Mutating a nanobody against a DUF7734 domain protein

The target is a DUF7734 domain-containing protein from an unclassified Pseudanabaena, a cyanobacterium; the chain used here may be only one domain of it. The binder is a nanobody, and both chains are numbered sequentially from their first residue.

Target sequence: MVRGICQRLEEYSIKYPQEVLFVRLEADGHFDEVAIFKGFSSSLMHPTAFDPDMPVIPDDAKILEVDRAKAPYNPKVPEYIERNITWAQFKKKMAKAGIKI

Starting nanobody: QVQLQESGGGLVQAGGSLRLSCAGSGRTDNILVTAWFRQAPGKEREFVSSIQVYRGTTVYRDSVKGRFTIARDNAANAVYLQMNSLKPEDTAVYYCAALDLAEFKLYWGQGTQVTVSS

Modelled complex:
């Protein structure tokens, strides 16, 4: 089964539960930012309850940047592991972690 | 877990202003985003505006841009919606919502009625 972009990012977050991902993207001419943690995801711009049957990142989205933050995430004083990772760079991280791209 | 209480609704003439408030209590440490939604009678609940906690990024539905302003007081754990140039079409129950990190769950307030007369 071919998994979409959102499912692969969620898989990474399950493998690395000490990290919260913030993904900046463009879809249908609109920008969005999505938080992903322990297999859950939601848009931070149009927040929704998590629904595993409705990915928040469409398969045709253009991923602009990914941030890796340390869990537990404290929005008052966030600790970032790495910021502004390009999609090409993050795909390499997922491949190294055994996640099919 | 997280309780949200709205206030500031009421009856106002078209062209008038109202300021809604939403006070949060309980386990609020993991709240990433707060938002306002509204629901008019016979219509589906619709997004109005959101603000990210501490990052401060705001989003507005197109029909309220330039008229409504969302703001957050993180020390008070409160979010506000300043509504200017109100129109009868803005008549609705306004709900405060908060997105938590742990389960990406939306918590809802009980709503506050806004009525704009022509």
């Amino acid at each position: 089964m071919v998994r979409g972009i959102c499912q692969r990012l969620e898989e990474y977050s399950i493998k690395y539960p000490q990290e919260v991902l913030f993904v900046r993207l463009e879809a249908d001419g609109h920008f969005d930012e999505v938080a992903i943690f322990k297999g859950f995801s939601s848009s931070l711009m149009h927040p929704t309850a998590f629904d595993p049957d409705m990915p928040v990142i469409p398969d045709d989205a253009k991923i602009l940047e990914v941030d890796r933050a340390k869990a537990p995430y404290n929005p008052k004083v966030p600790e970032y592991i790495e910021r502004n990772i390009t999609w090409a760079q993050f795909k390499k991280k997922m491949a190294k972690a055994g996640i099919k791209i | 877990q997280v309780q949200l209480q709205e206030s500031g609704g009421g009856l106002v003439q078209a062209g008038g202003s109202l300021r809604l408030s939403c006070a949060g209590s309980g386990r609020t440490d993991n709240i990433l985003v707060t938002a306002w939604f509204r629901q008019a009678p016979g219509k589906e609940r619709e997004f109005v505006s959101s603000i990210q906690v501490y990052r401060g990024t705001t989003v507005y539905r197109d029909s309220v841009k330039g008229r409504f302003t969302i703001a957050r007081d993180n020390a008070a754990n409160a979010v506000y919606l300043q509504m200017n140039s109100l129109k009868p079409e803005d008549t609705a129950v306004y709900y405060c919502a908060a997105l938590d990190l742990a389960e990406f769950k939306l918590y809802w307030g009980q709503g506050t009625q806004v009525t704009v007369s022509s």

The site on the target combines a strand surface with neighboring loops. The strands offer a greasy patch (Val20, Phe22, Ala35, Phe37, Phe40) with two charged residues, Arg24 and Glu33, close by. The loops add Leu44 to Ala49 on one side and Pro72 to Pro75, with Tyr80, on the other. In the starting nanobody, CDR3 covers the greasy patch with Leu99, Leu101, Phe104 and Leu106, CDR2 reaches Glu33 through Arg55, and CDR1 lies near Leu44, Pro47 and Tyr73.

The structures are models, and every effect on binding described here is calculated from them rather than measured at the bench. Each candidate is compared with the reference, meaning the best design so far.

1. The first candidate carries four mutations: Ile31 to Leu, Tyr54 to Asn, Val59 to Leu and Leu106 to Phe. In the reference, Ile31 only grazes target Pro75, Tyr54 packs against Pro75 and Lys76, Val59 against Met45, and Leu106 against Pro47 and Thr48. Introducing all four is predicted to lower binding to the target by a large margin, so the reference stays. The model no longer settles on a placement for the nanobody, leaving no new contacts to read. The larger Phe106 may fit poorly beside Pro47, but four simultaneous changes cannot be separated.

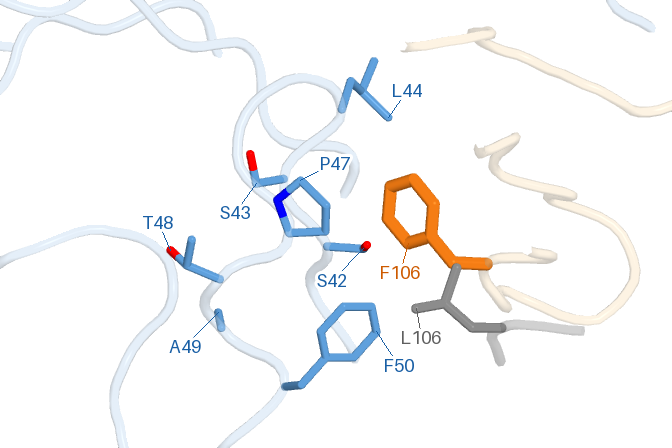
Close-up of Leu106 to Phe near target residues Pro47, Thr48 and Ala49, with the old side chain gray, the new one orange and the target's residues blue. Throughout, dashed lines are the polar contacts of just the one model drawn; the description keeps to bonds found in a majority of the models.

2. Next comes a single CDR2 mutation, Tyr54 to Asp, which replaces an aromatic ring lying on target Pro75 and Lys76 with a small acid. The likely effect of Tyr54 to Asp, by prediction, is that binding gets neither stronger nor weaker, and the reference is kept. Asp54 hydrogen-bonds to target Tyr73 and Tyr80 and still touches Pro75, while the neighboring Arg55 gives up its own hydrogen bond to Tyr80. Polar gains probably offset the lost ring contact.

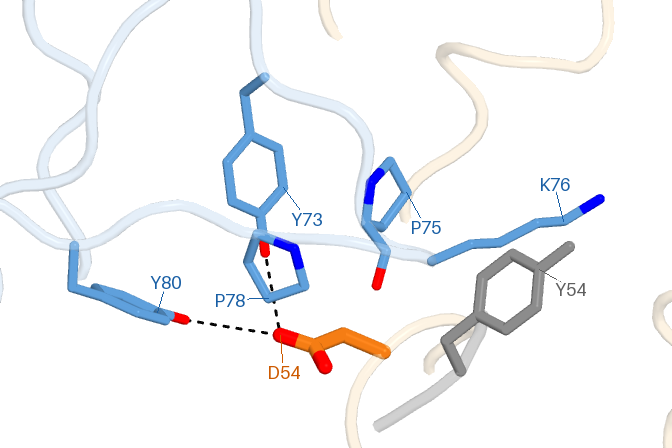
Close-up of Tyr54 to Asp, with target residues Tyr73, Pro75, Lys76 and Tyr80.

3. Arg55 to Met tests the charged center of CDR2. Arg55 forms a salt bridge with target Glu33, hydrogen-bonds to Tyr80 and packs on Phe22. For the Arg55 to Met variant, the interface with the target is predicted to bind far worse, and the reference is unchanged. No reliable placement emerges. Methionine can offer greasy contact but no positive charge, so the likeliest reason is that Glu33 loses its partner.

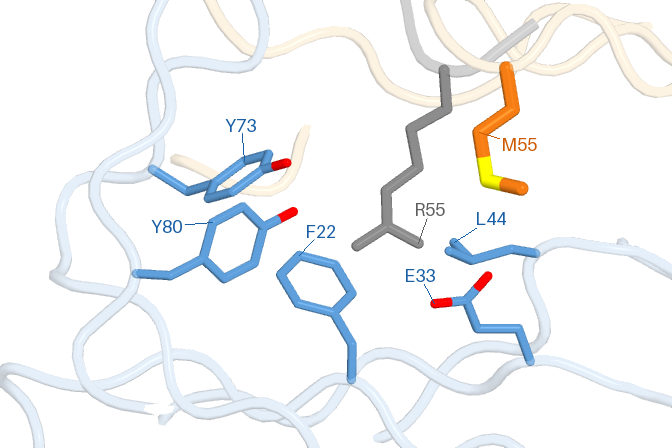
Close-up of Arg55 to Met, with target residues Phe22, Glu33, Tyr73 and Tyr80.

4. This candidate combines Asn30 to Asp, Thr57 to Leu, Glu103 to Ser and Leu106 to Phe. Asn30 and Thr57 make only marginal contact, with target Tyr73 and Met45 respectively; Glu103 has no steady contact, and Leu106 packs on Pro47 and Thr48. Binding was evaluated for the four together, which, in the computed ranking, hurt it severely; the reference stands. Here a pose does survive. Leu57 now packs on Met45, but Phe106 keeps only Pro47, and Ser50 loses its hydrogen bond to the backbone of Met45. The nanobody's framework Phe37 and Phe47 shift onto Pro47, which suggests a local rearrangement around the bulkier Phe106, though the blame cannot be assigned.

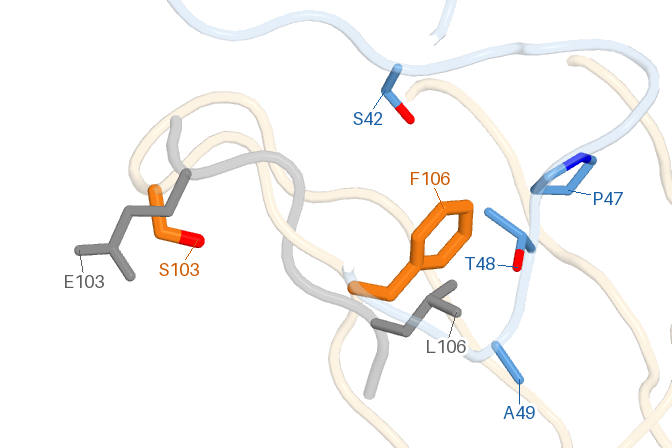
Close-up of Leu106 to Phe and Glu103 to Ser, with target residues Ser42, Pro47, Thr48 and Ala49.

5. Four mutations arrive together again: Asn30 to Phe, Ser50 to Trp, Leu99 to Asn and Phe104 to Met. Asn30 grazes target Tyr73, Ser50 hydrogen-bonds to the backbone of Met45, Leu99 packs on Ser42 and Pro47, and Phe104 covers Ala35, Phe37, Phe40, Ser41 and Ser42. Introducing this set is expected to lower binding to the target drastically, and the reference remains. The model finds no dependable pose. Trp50 is far larger than serine and Asn99 puts a polar group where a greasy one sat; either could contribute.

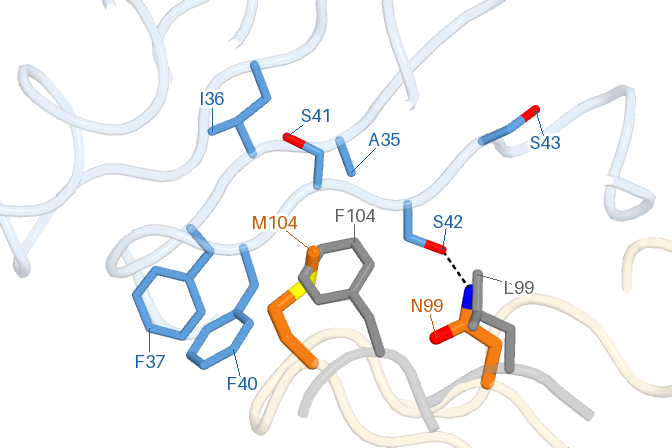
Close-up of Phe104 to Met and Leu99 to Asn, with target residues Ala35, Phe37, Phe40, Ser41 and Ser42.

6. The next set is Gln52 to Val, Arg55 to His, Phe104 to Gln and Leu106 to Ser. Gln52 packs on target Leu44; Arg55 holds Glu33, Tyr80 and Phe22; Phe104 fills the greasy patch; and Leu106 lies on Pro47 and Thr48. The likely effect of this combination is that binding gets much weaker, according to the prediction, so nothing is carried forward. Again no trustworthy pose appears. Two greasy CDR3 side chains become polar opposite a largely greasy surface, a plausible but unisolated cause.

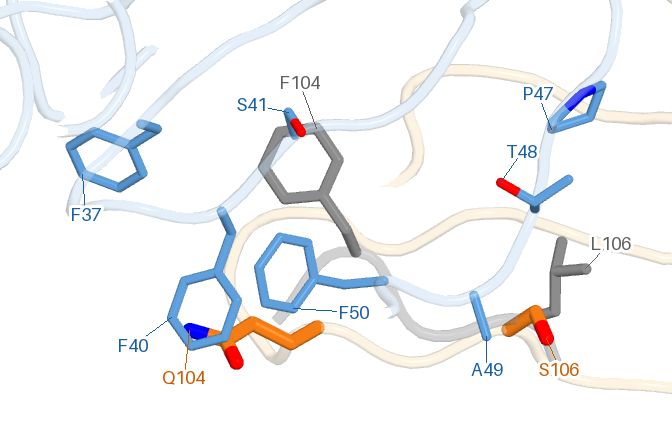
Close-up of Phe104 to Gln and Leu106 to Ser, the variant laid onto the earlier design's pose, with target residues Phe37, Phe40, Pro47 and Thr48.

7. Leu99 to Val is a small, single change in CDR3. Leu99 packs on target Ser42 and Pro47, and valine is also greasy, only shorter. For the Leu99 to Val variant, the interface with the target is predicted to bind far worse, and the reference holds. The model gives no clear placement. Perhaps the shorter side chain fills the space poorly, but without a pose the size of the effect is not really explained.

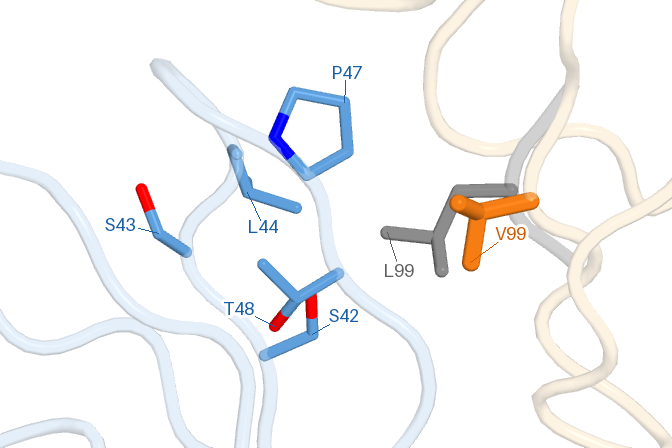
Close-up of Leu99 to Val, the variant laid onto the earlier design's pose, with target residues Ser42, Leu44, Pro47 and Thr48.

8. Asp29 to Glu lengthens an acidic side chain in CDR1 and keeps its charge. Asp29 sits at the rim, just grazing target Pro75. Binding was evaluated for Asp29 to Glu, which is predicted to help it, and this variant becomes the new reference. Glu29 makes only faint contact with Tyr73 and Pro75. Its extra reach may matter a little, but the contacts hardly account for the gain.

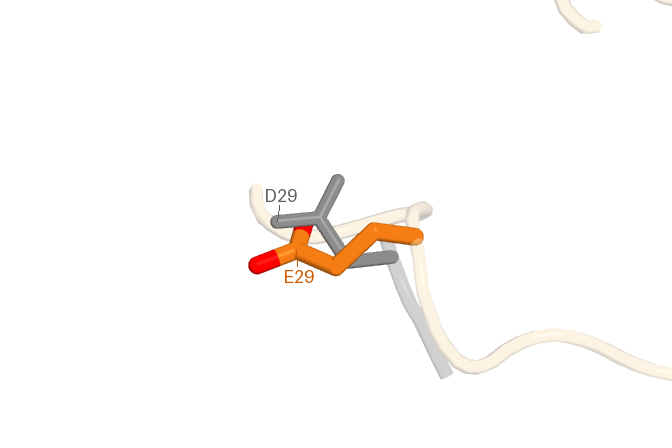
Close-up of Asp29 to Glu, where no target residue is close enough to be drawn.

9. With Glu29 in place, Tyr54 to Arg swaps the ring on target Pro75 and Lys76 for a long positive side chain. Introducing Tyr54 to Arg is predicted to lower binding to the target, and the reference stays. Arg54 gains plenty: salt bridges with Glu33 and Asp67, a hydrogen bond to Tyr80 and packing on Phe22 and Tyr73. It also comes close to target Arg83, while the nanobody's Arg55 nears target Arg24 and loses Phe22 and Tyr80. Repulsion between like charges probably outweighs the new attractions.

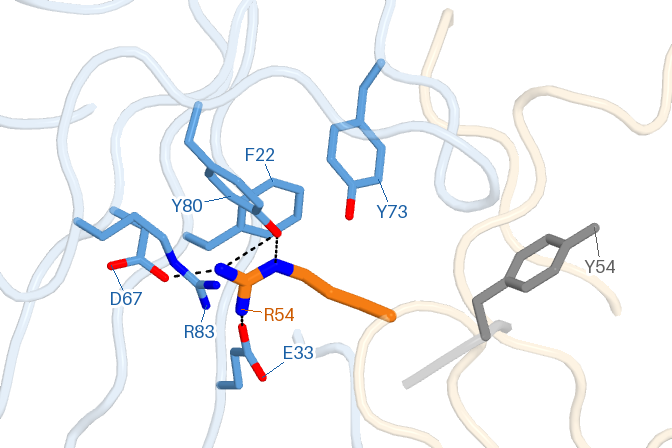
Close-up of Tyr54 to Arg, the old binder laid onto the new pose, with target residues Glu33, Asp67, Tyr73, Tyr80 and Arg83.

10. Glu29 to Met returns to the CDR1 rim, where Glu29 lightly touches target Tyr73 and Pro75. The likely effect of Glu29 to Met is that binding gets weaker, again by prediction, so Glu29 is retained. Met29 still brushes Pro75, and the nanobody's Ala35 picks up packing on Pro47. Losing the negative charge may be what costs, though the contacts show no direct partner for it.

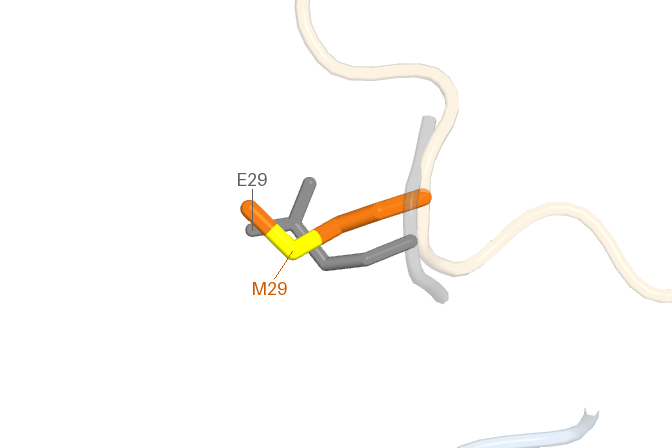
Close-up of Glu29 to Met, where no target residue is close enough to be drawn.

11. Here four mutations enter at once: Tyr54 to Phe, Leu99 to Thr, Phe104 to His and Leu106 to Tyr. Tyr54 rests on target Pro75 and Lys76, Leu99 on Ser42 and Pro47, Phe104 on the greasy patch from Ala35 to Ser42, and Leu106 on Pro47 and Thr48. For this variant, the interface with the target is predicted to bind far worse, and the reference is unchanged. No convincing pose is found. Three CDR3 side chains become more polar together, a reasonable suspect, but none can be singled out.

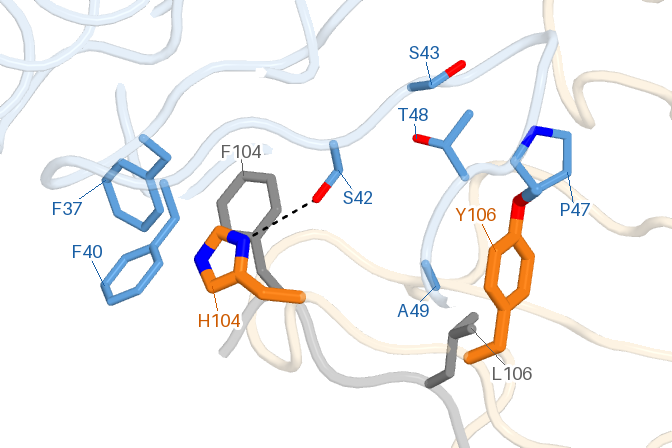
Close-up of Phe104 to His and Leu106 to Tyr, with target residues Phe37, Phe40, Ser42, Pro47 and Thr48.

12. Asn30 to His changes a CDR1 residue that scarcely meets target Tyr73. Binding was evaluated for Asn30 to His, which is predicted to help it, and the variant becomes the reference. His30 packs on Pro72 and hydrogen-bonds to the backbone of Tyr73. Elsewhere, the nanobody's Leu32 and Leu101 reach Phe22 and Val53 reaches Pro75, while Leu101 leaves Val20 and Phe37. A larger ring that can also hydrogen-bond suits this loop, which is the likely source of the gain.

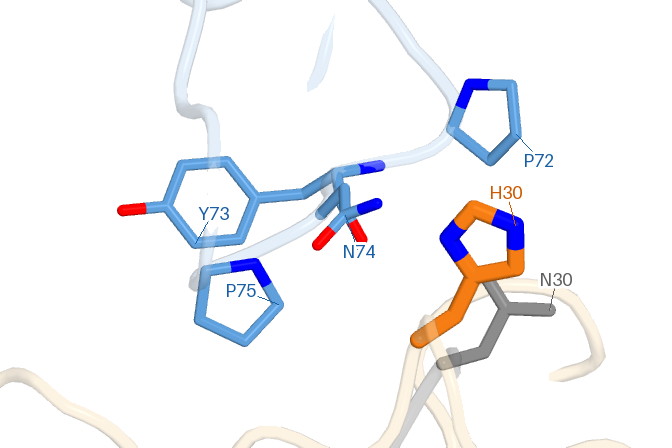
Close-up of Asn30 to His, with target residues Pro72, Tyr73, Asn74 and Pro75.

13. Gln52 to Ile puts a purely greasy side chain in CDR2, where Gln52 already packs on target Leu44. Introducing Gln52 to Ile is predicted to lower binding to the target, and the reference keeps Gln52. Ile52 still packs on Leu44, but the neighboring Arg55 loses its contact with Phe22. That loss may contribute; nothing else in the contacts explains the drop.

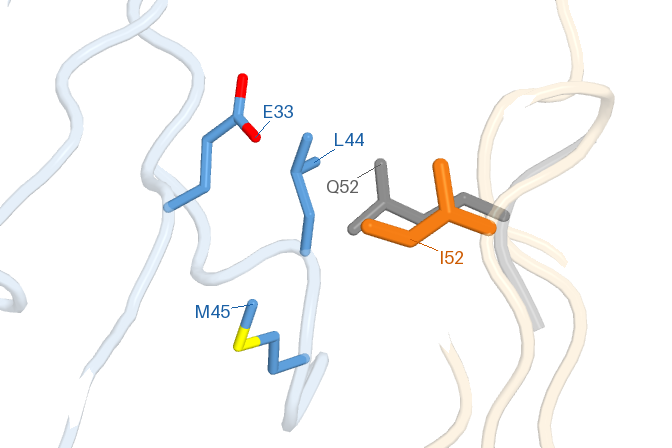
Close-up of Gln52 to Ile, with target residues Glu33, Leu44 and Met45.

14. This candidate joins His30 to Asn, Gln52 to Leu, Tyr54 to Asn and Phe104 to Met. His30 holds target Pro72 and the backbone of Tyr73, Gln52 packs on Leu44, Tyr54 on Pro75 and Lys76, and Phe104 on the greasy patch. The likely effect of the set is that binding gets weaker, as modelled, so the reference stays. Asn30 keeps the backbone hydrogen bond but loses Pro72, Asn54 hydrogen-bonds to Tyr73, Leu52 remains on Leu44, and Met104 covers most of the patch. Arg55 loses Phe22 and Tyr80. Reduced packing is a fair guess at the cause, shared among several changes.

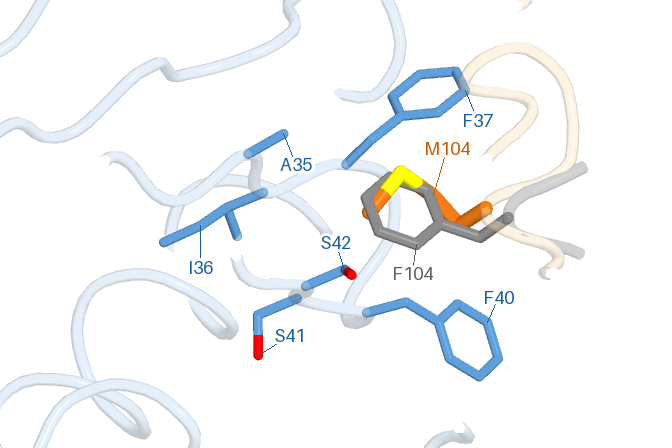
Close-up of Phe104 to Met, with target residues Ala35, Phe37, Phe40, Ser41 and Ser42.

15. Tyr54 to Asp is tried again, now alongside Glu29 and His30; Tyr54 still packs on target Pro75 and Lys76. For the Tyr54 to Asp variant, the interface with the target is predicted to bind worse this time, and the reference remains. Asp54 again hydrogen-bonds to Tyr73 and Tyr80 and touches Pro75. However, Arg55 loses Phe22 and Tyr80 and sits near target Arg24 and Arg83, and Leu32 leaves Phe22. The same mutation seems to cost more here because its surroundings have changed.

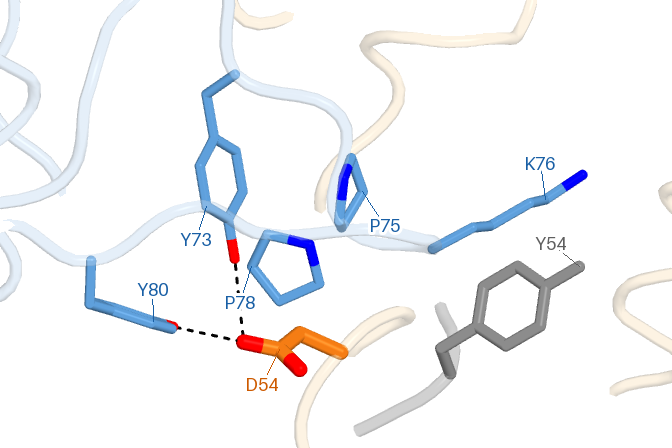
Close-up of Tyr54 to Asp, with target residues Tyr73, Pro75, Lys76 and Tyr80.

16. The last candidate combines Gln52 to Ile, Tyr54 to Asp, Glu103 to Asp and Phe104 to Met. Gln52 packs on target Leu44, Tyr54 on Pro75 and Lys76, and Phe104 on Ala35, Phe37, Phe40, Ser41 and Ser42, while Glu103 has no steady contact. Binding was evaluated for the four together, which are predicted to help it, and they are carried forward. Ile52 stays on Leu44, Asp54 hydrogen-bonds to Tyr73, Met104 keeps all of the patch but Ser42, and His30 now also packs on Tyr73. Arg55 loses Phe22 and Tyr80, and Leu99 loses Pro47, so the contacts do not explain the gain. Since Ile52 and Asp54 are each unfavorable alone on this reference, the benefit must come from the other changes or from the combination.

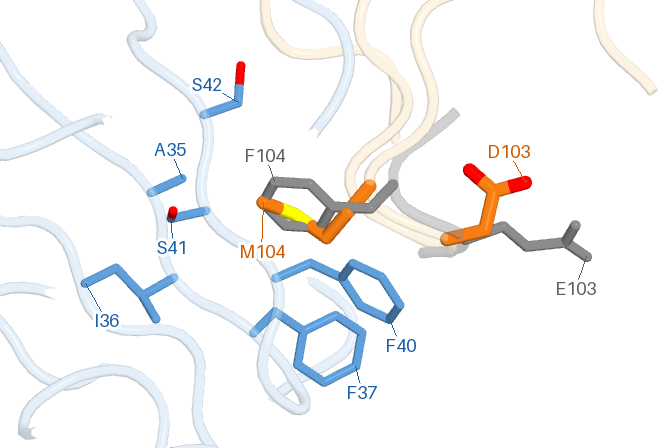
Close-up of Phe104 to Met and Glu103 to Asp, with target residues Ala35, Phe37, Phe40, Ser41 and Ser42.

The best design overall is this last one, carrying Glu29, His30, Ile52, Asp54, Asp103 and Met104, and it is predicted to bind far better than the starting nanobody.

Final nanobody: QVQLQESGGGLVQAGGSLRLSCAGSGRTEHILVTAWFRQAPGKEREFVSSIIVDRGTTVYRDSVKGRFTIARDNAANAVYLQMNSLKPEDTAVYYCAALDLADMKLYWGQGTQVTVSS

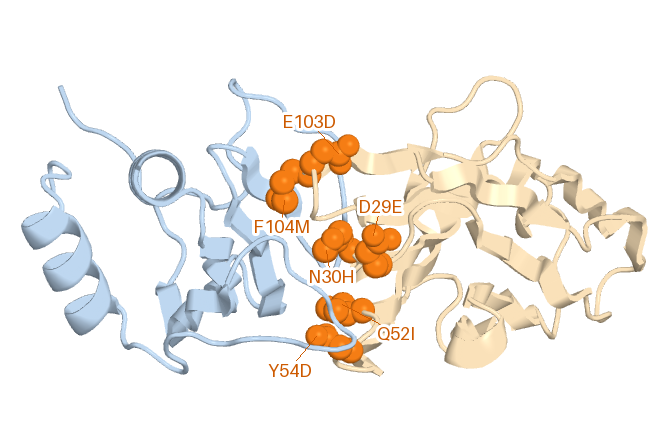
The whole final complex, with the target pale blue, the binder pale orange and the side chains that differ from the start shown as orange spheres.

What this target wants, as far as the predictions go, is a greasy CDR3 set against its strands and the Pro47 loop, with a positive charge in CDR2 facing Glu33. The predictions favor arginine at binder position 55: methionine alone is very costly there, and histidine appears only in a failed combination. They favor leucine at 99, where even valine fares far worse, and leucine at 106, although every replacement at 106 came with other changes. Position 104 wants a large greasy side chain; phenylalanine serves, and methionine can too in the right company, while glutamine and histidine occur only in failed sets.

In CDR1, histidine at 30 is favored over asparagine beside Pro72 and Tyr73, and glutamate at 29 over aspartate or methionine, for reasons the contacts leave unclear. In CDR2, Ser50 is worth keeping for its hydrogen bond to the backbone of Met45, though its one replacement, tryptophan, was not tested alone. Position 54 depends on context: aspartate is neutral, harmful or part of a gain according to its neighbors, while arginine is disfavored, probably because target Arg83 is near. Isoleucine at 52 likewise looks poor alone yet belongs to the best combination. The predictions therefore advise against polar side chains facing the greasy patch and extra positive charge near Arg24 and Arg83, and against assuming that a mutation's effect will carry over unchanged to a new background.